# Variants of a minibinder against a PARP-type domain-containing protein

The target was a PARP-type domain-containing protein from a Candidatus Rokubacteria bacterium.

Target sequence: MRLACVRSPVATCEATMNQESLRLLIRHKIQDGRLPHDSLTRVWSTASDGETCDACDTILAKDQMLMEGMTLAPGRKPLQLHVRCFQVWDHERRTA

Starting minibinder, 85 residues: MPIFIEIKDAPVVLELDPENKVLYIMMIYEGRIILEEIPKKYVIGKVNEIALDLNELYMEFSSNAIKNGYKEFEKKVREIVKKYQ

This is the structural model for those sequences.
Amino acid sequence: MRLACVRSPVATCEATMNQESLRLLIRHKIQDGRLPHDSLTRVWSTASDGETCDACDTILAKDQMLMEGMTLAPGRKPLQLHVRCFQVWDHERRTA
Amino acid sequence: MPIFIEIKDAPVVLELDPENKVLYIMMIYEGRIILEEIPKKYVIGKVNEIALDLNELYMEFSSNAIKNGYKEFEKKVREIVKKYQ
């Protein structure tokens, strides 16, 4: 695991997994069905209260903005992601 | 409870109509609610992109709250919505 967390006095390293590593992890999770391939029918953002990101598996910082959403699949738990992870997931699911 | 009611304190909410005809948008800023709609034909495949644009707007306005008021926020929301129509 090579993480490039070099300089960022205001950002913590918890949400700074190497971009390529994050992209590959998310692609793998889409292929495995752990993240949805389909479009969301409901999307919302809220301030985090200690949720774990479904993409990178790390805890969102308190009050960090969290993207959540649901597909049409009934009974499914809402997707919960860092904003950055949500952007990467959305890109990867469209190119996979 | 309907998901709209459970997430009413969320500053950005998008919901595609169960019959997939219209995307409903609800935003909350400074205790006030903005409601917008975009016909489905303009938003196919773009719901996440719209959500990200609106969240970015919310974060920008919230971070500069002294100069940003509800009226300007509402105007910017409508500009984003119009971009997809």

Every complex described here was predicted, and each effect on binding was computed from those models rather than measured.

(1) The first swap, N55V in the binder's second helix, made the modelled interaction much stronger. Asn55 had hydrogen-bonded to the target's Ser45 while lying against that residue and Met67. Valine gave up the hydrogen bond but kept both packing partners, so a compact nonpolar group probably suited the spot beside the methionine better than an amide did. Elsewhere on the binder, Glu6 gained a salt bridge to target Arg42, Ile7 met the same arginine, and Asn48 reached target Trp89. This variant became the current lead.

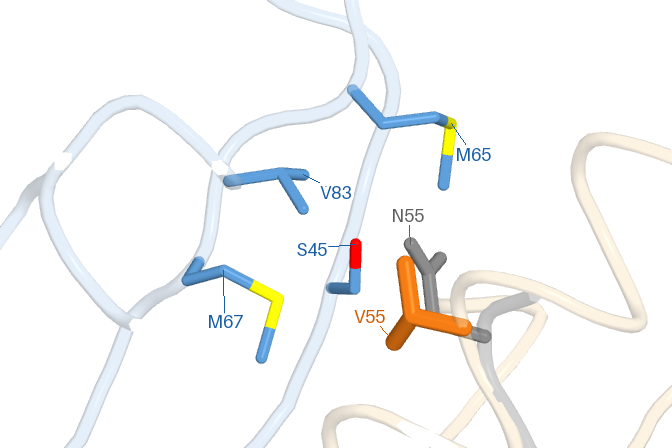
N55V beside target Ser45, Met65, Met67 and Val83, with the old side chain in gray, the new one in orange and target residues in blue. In every panel, a dashed line is a polar contact in that particular model; a bond that most other predictions lack is treated as absent in the text.

(2) With L14F, in the binder's first strand, the modelled interaction became much weaker than in the current lead. Phenylalanine preserved the backbone hydrogen bond from Leu14 to target Val43 and added packing against that valine. However, binder Ala51 lost its own contact with Val43, and the newly acquired contacts of binder Glu6 and Asn48 disappeared. The ring seemed to have made room for itself at the expense of the surrounding fit.

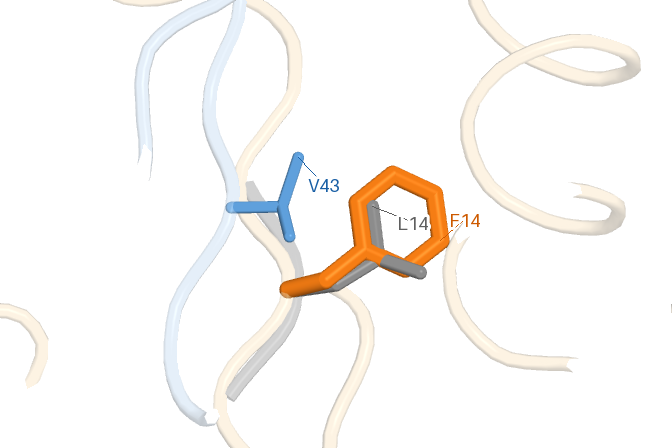
The L14F swap, shown with target Val43.

(3) V12F, on the same strand, also weakened the modelled interaction greatly. Val12 had been joined to target Ser45 by a hydrogen bond between their backbones. Phe12 instead leaned on Ser45 and Met67 of the target, while binder Val55 exchanged its contact with Ser45 for one with target Val83. The added bulk probably disturbed the strand pairing and intruded on the patch that Val55 already covered.

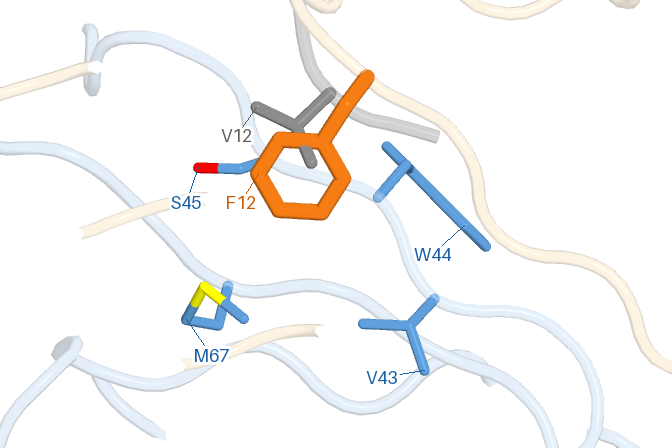
V12F with target Val43, Trp44, Ser45 and Met67.

(4) Swapping in isoleucine on the second helix, M59I, left the modelled interaction about the same. Both side chains rested on target Met65, suggesting that a branched hydrophobic group could serve here as well as a flexible one. The current lead kept Met59.

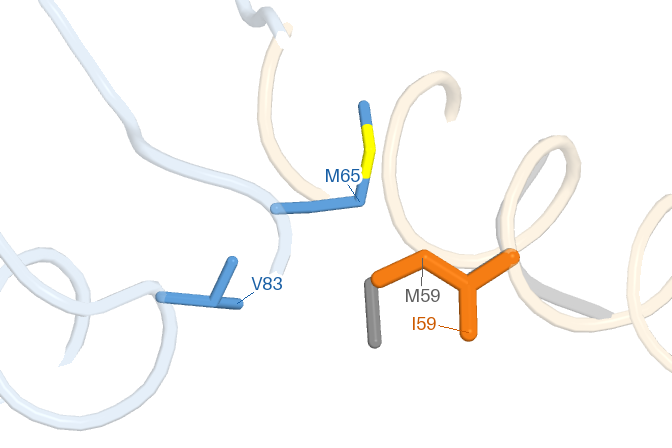
M59I near target Met65 and Val83.

(5) The V55F variant had a far weaker modelled interaction. Phenylalanine retained valine's contacts with target Ser45 and Met67 and extended to Met65 and Val83. Around it, binder Tyr58 came away from Met65, binder Pro11 met that methionine instead, and the binder's Glu6 and Ile7 lost their hold on target Arg42. Although the ring touched more of the target, it was probably too large to let the rest of the binder sit as before.

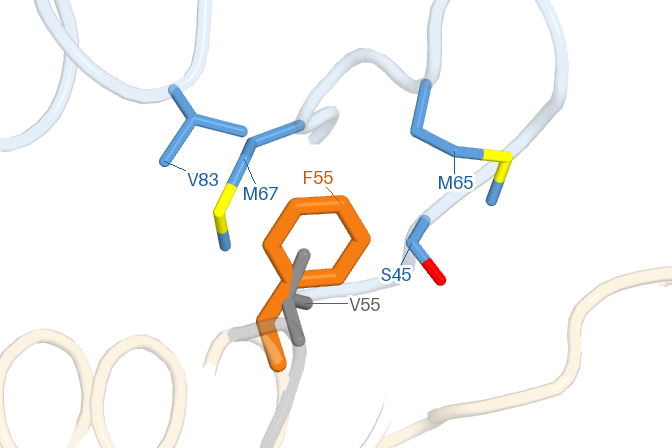
V55F among target Ser45, Met65, Met67 and Val83.

(6) V13I, in the first strand, made no appreciable difference to the modelled interaction. Isoleucine lay against target Trp44 just as valine had, and its extra carbon found no new partner. The swap was not carried forward.

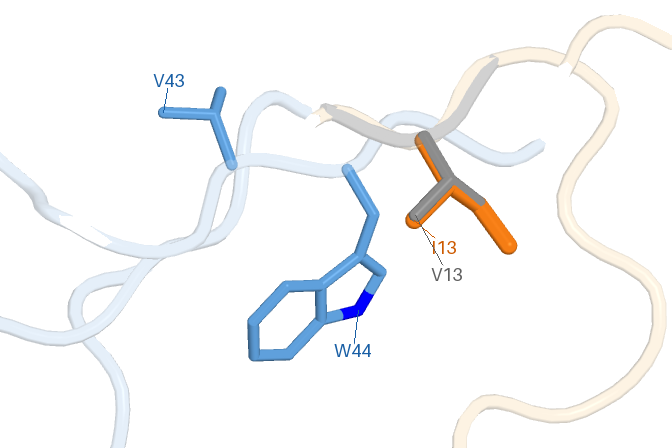
V13I alongside target Val43 and Trp44.

(7) The modelled interaction weakened sharply with I7F, in the loop before the binder's first strand. Ile7 had nestled against target Arg42 and Trp44, whereas Phe7 made no consistent contact and the binder shifted on the target. An aromatic ring can stack on either arginine or tryptophan, but this loop apparently could not place one suitably in the original arrangement.

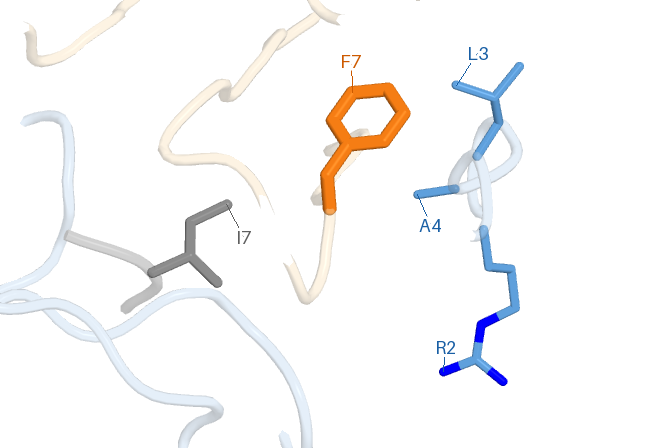
I7F with the earlier binder superimposed on the new pose, showing target Arg2, Leu3 and Ala4.

(8) E15L, in the first strand, left the modelled interaction much weaker. Glu15 had both packed against target Arg42 and formed a salt bridge with it. With leucine there, the binder could not be placed reliably, so there were no new contacts to interpret. Removing the negative charge opposite the arginine was a plausible cause.

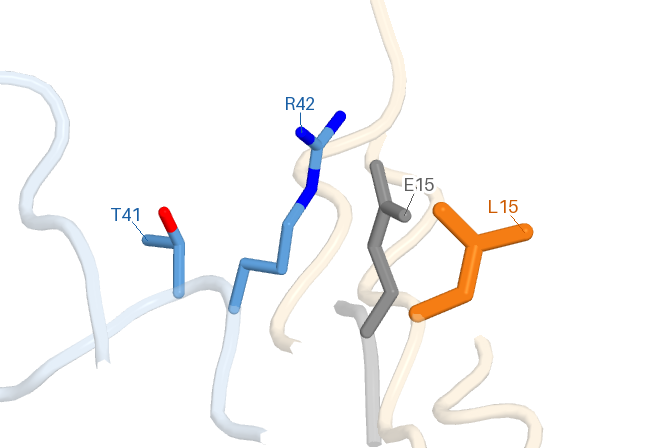
The E15L variant superimposed on the earlier pose, with target Thr41 and Arg42.

(9) After E6L, in the first helix, the modelled interaction was essentially unchanged. Glu6 had also formed a salt bridge with target Arg42, and leucine made no lasting contact in its place. This bridge therefore looked dispensable, perhaps because binder Glu15 was still there to pair with the arginine. The current lead stayed as it was.

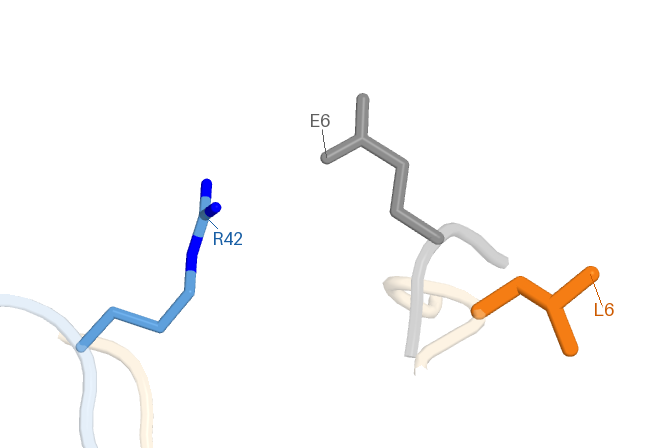
The E6L swap and target Arg42.

(10) Trimming a first-strand side chain with V13A made the modelled interaction stronger. Val13 had packed against target Trp44, while alanine only grazed Trp44 and its neighbour Val43, so the contacts alone did not explain the gain. Possibly the smaller group let the paired strands settle more comfortably. This variant, carrying N55V and V13A, became the current lead.

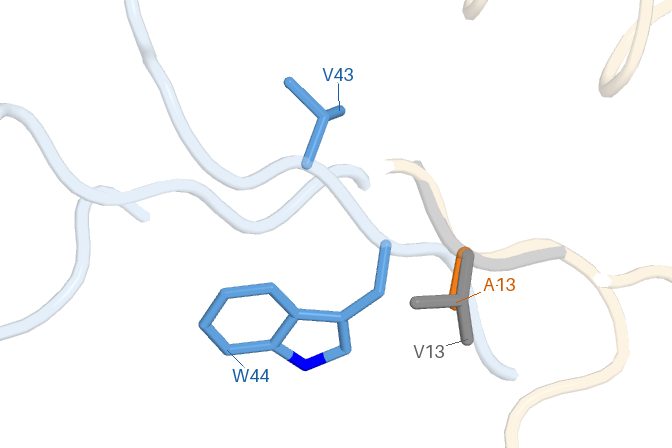
V13A next to target Val43 and Trp44.

(11) A13W, at the same position, gave a weaker modelled interaction than the new lead. Where alanine had scarcely reached the target, tryptophan pressed against its Arg42 and Trp44. Meanwhile binder Asn48 lost contact with target Leu40, and binder Val55 with target Ser45. The large ring may have propped the surfaces apart, gaining local contact at a cost to the second helix.

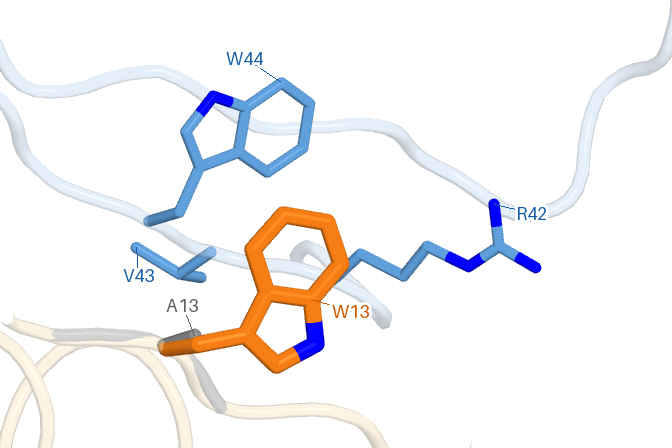
A13W with target Arg42, Val43 and Trp44.

(12) The modelled interaction held about level with the loop swap I7K. Lysine lay on target Trp44 as isoleucine did in the current lead, presumably using the hydrocarbon part of its side chain. Binder Glu49 gained a salt bridge to target Arg94, while binder Ala10 lost its contact with Trp44. With no net benefit, the swap was not kept.

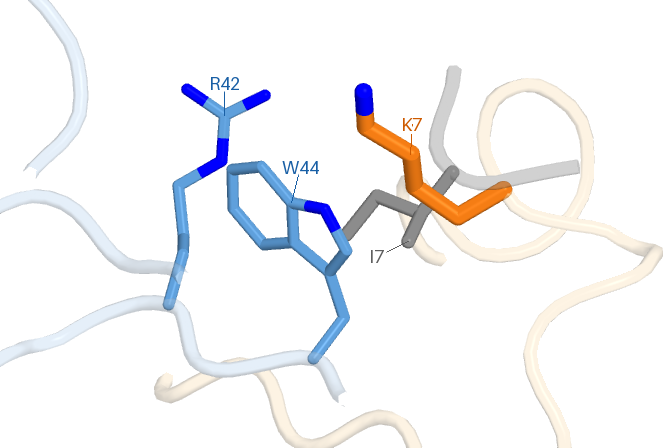
I7K beside target Arg42 and Trp44.

(13) Placing tryptophan in the first strand with E15W weakened the modelled interaction. Trp15 still packed against target Arg42 but could not reproduce the glutamate's salt bridge, and binder Val55 lost touch with target Ser45. Taken with E15L, this suggested that hydrophobic surface was a poor substitute for a complementary charge at this position.

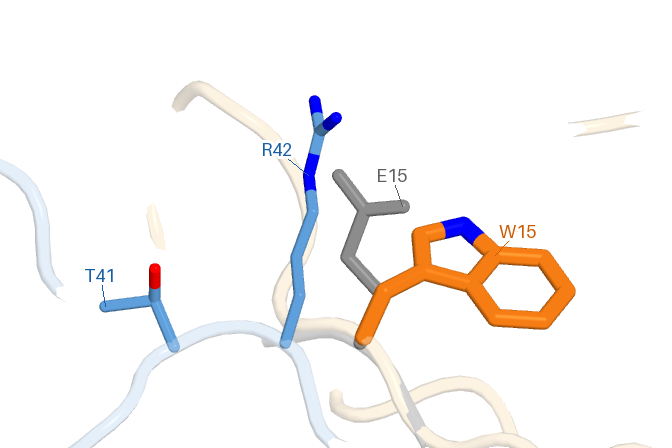
E15W shown with target Thr41 and Arg42.

(14) E56S, in the second helix, neither strengthened nor weakened the modelled interaction noticeably. Glu56 had only brushed target Gln87, and the shorter serine had no persistent partner on the target. The position appeared peripheral, and the current lead retained its glutamate.

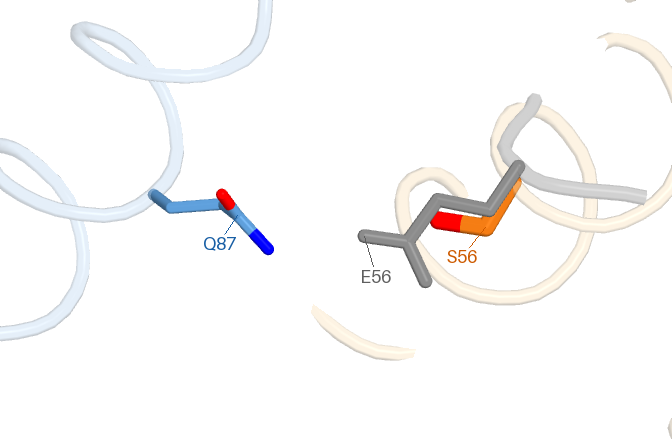
The E56S swap near target Gln87.

(15) A much weaker modelled interaction followed from V55H. Histidine hydrogen-bonded to target Ser45, on which valine had packed, and spread across target Met65, Met67 and Val83. Binder Pro11 moved from target Thr46 to Met65, and binder Val12 came against Ser45. Both asparagine and histidine had now made a hydrogen bond here and fared far worse than valine, as had the bulky phenylalanine. The site seemed to favor a side chain that was both small and nonpolar.

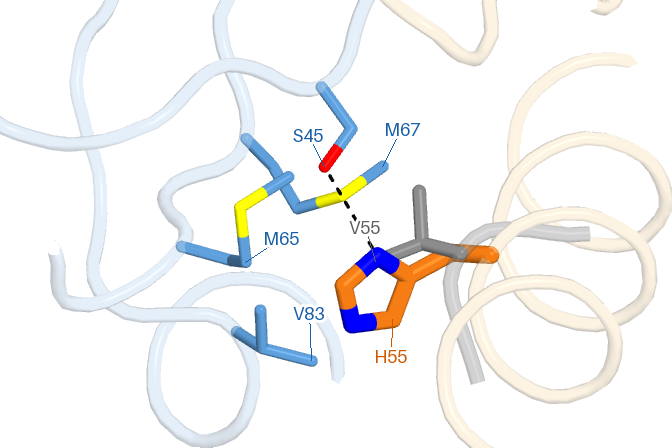
V55H among target Ser45, Met65, Met67 and Val83.

(16) L52K, in the second helix, greatly weakened the modelled interaction. Leu52 had sat against Phe86 and Gln87 on a target helix, but the lysine variant yielded no trustworthy arrangement of the complex. A likely reason was the cost of bringing a charged group, which prefers water, into a spot where leucine had covered an aromatic ring.

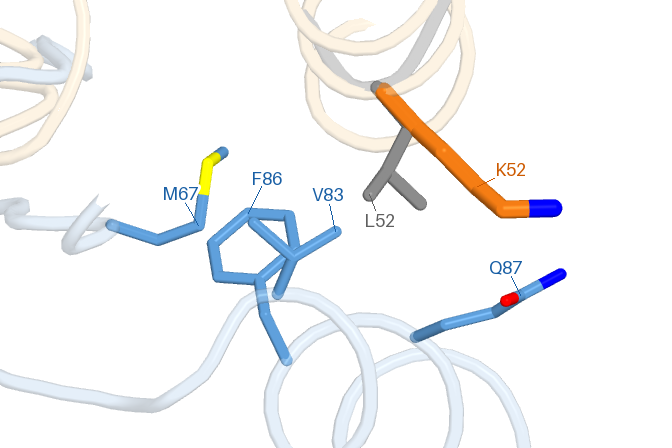
The L52K variant overlaid on the earlier pose, with target Met67, Val83, Phe86 and Gln87.

(17) Exchanging one aromatic residue for another on that helix, Y58W, made the modelled interaction far weaker. Tyr58 had rested on target Met65, and with tryptophan the binder's placement became too uncertain to read contacts from. The larger ring may not have fitted, or the tyrosine hydroxyl may have mattered, but the cause remained unresolved.

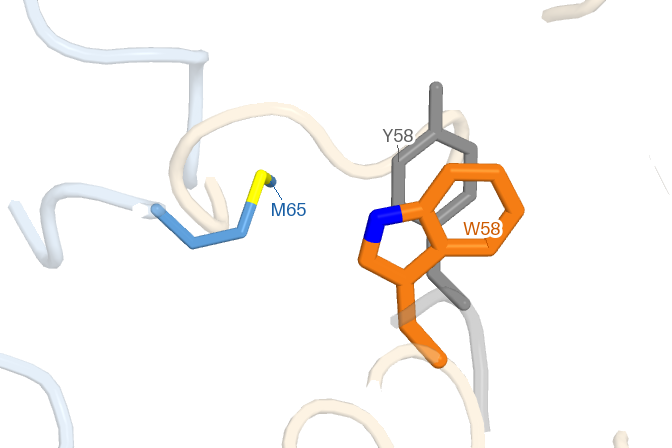
The Y58W variant overlaid on the earlier pose, with target Met65.

(18) For L14Q, in the first strand, the modelled interaction was again much weaker. The backbone hydrogen bond from Leu14 to target Val43 vanished, Gln14 found no stable partner, and the binder moved. Its Ile3 and Ile5 now made backbone hydrogen bonds to target Ser45 and Val43, respectively, and its Glu6 lay against target Arg42. The binder's Ala10, Pro11 and Val12 lost their respective contacts with target Trp44, Thr46 and Ser45. Although Leu14 had engaged the target through its backbone, its side chain probably helped position the strand, a role that neither polar glutamine nor bulkier phenylalanine filled as well.

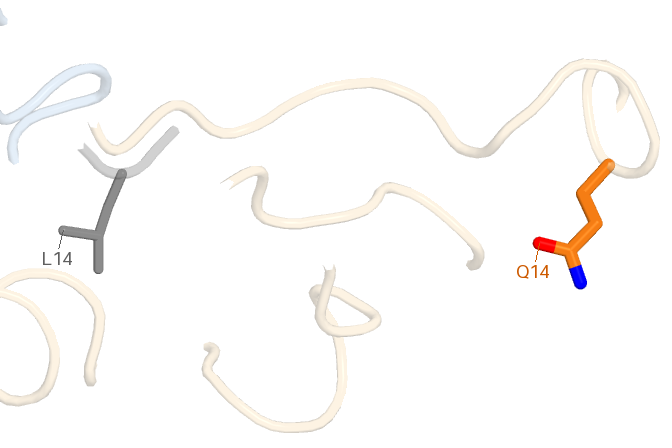
L14Q with the earlier binder superimposed on the new pose and no target residue near enough to draw.

(19) The loop swap I7R left the modelled interaction much as it was. Arginine took over isoleucine's packing against target Trp44, as lysine had. The position thus seemed to tolerate a positive charge on a flexible chain far better than the rigid ring of phenylalanine. The current lead kept Ile7.

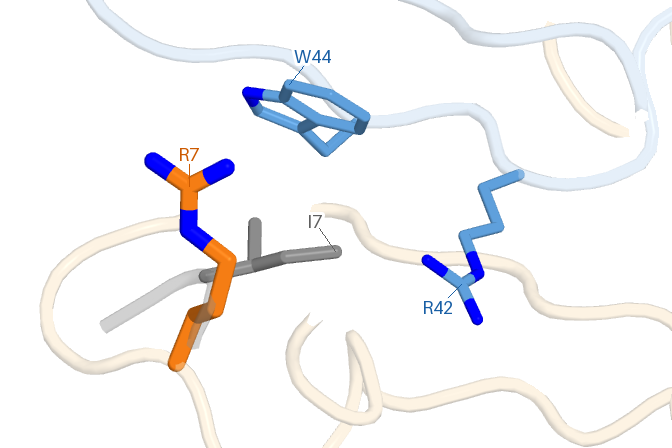
I7R beside target Arg42 and Trp44.

The best design overall was variant 10, which combined N55V and V13A. Its modelled interaction was much stronger than that of the starting design, and its interface was predicted with confidence.

Final sequence: MPIFIEIKDAPVALELDPENKVLYIMMIYEGRIILEEIPKKYVIGKVNEIALDLVELYMEFSSNAIKNGYKEFEKKVREIVKKYQ

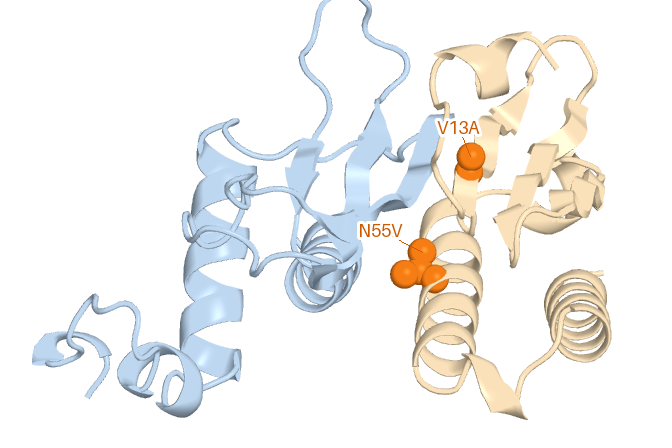
The whole final complex, with the target in pale blue, the binder in pale orange and the changed side chains, Val55 and Ala13, as orange spheres.

Against this target, the predictions favored a binder that paired one strand with the target's own, through backbone hydrogen bonds from binder Val12, Leu14 and Leu16 to target Ser45, Val43 and Thr41. Along that binder strand they preferred aliphatic side chains at 12 and 14, a small alanine at 13, and a negatively charged glutamate at 15 opposite target Arg42. In the preceding loop, binder Ile7 and Ala10 covered target Trp44 and binder Pro11 met target Thr46, with lysine or arginine also acceptable at 7.

On the binder's second helix, the predictions favored a compact nonpolar valine at 55 against target Ser45 and Met67, and a hydrophobic leucine at 52 against target Phe86 and Gln87. Target Met65 was well served by tyrosine at binder position 58 and either methionine or isoleucine at 59. Other contacts in the final model were never tested by a swap: binder Asn48 hydrogen-bonded to target Asp90 amid Leu40, Phe86 and Trp89, binder Ala51 touched target Val43, and the backbone of binder Gly45 bonded to target Arg94.

The changes to avoid, as modelled, were larger rings at binder positions 7, 12, 13, 14, 55 and 58, polar or charged groups at 14, 52 and 55, and loss of the negative charge at 15. Extra local contact often came with losses elsewhere, and the predictions instead favored modest side chains that let the strand and helix sit against the target together.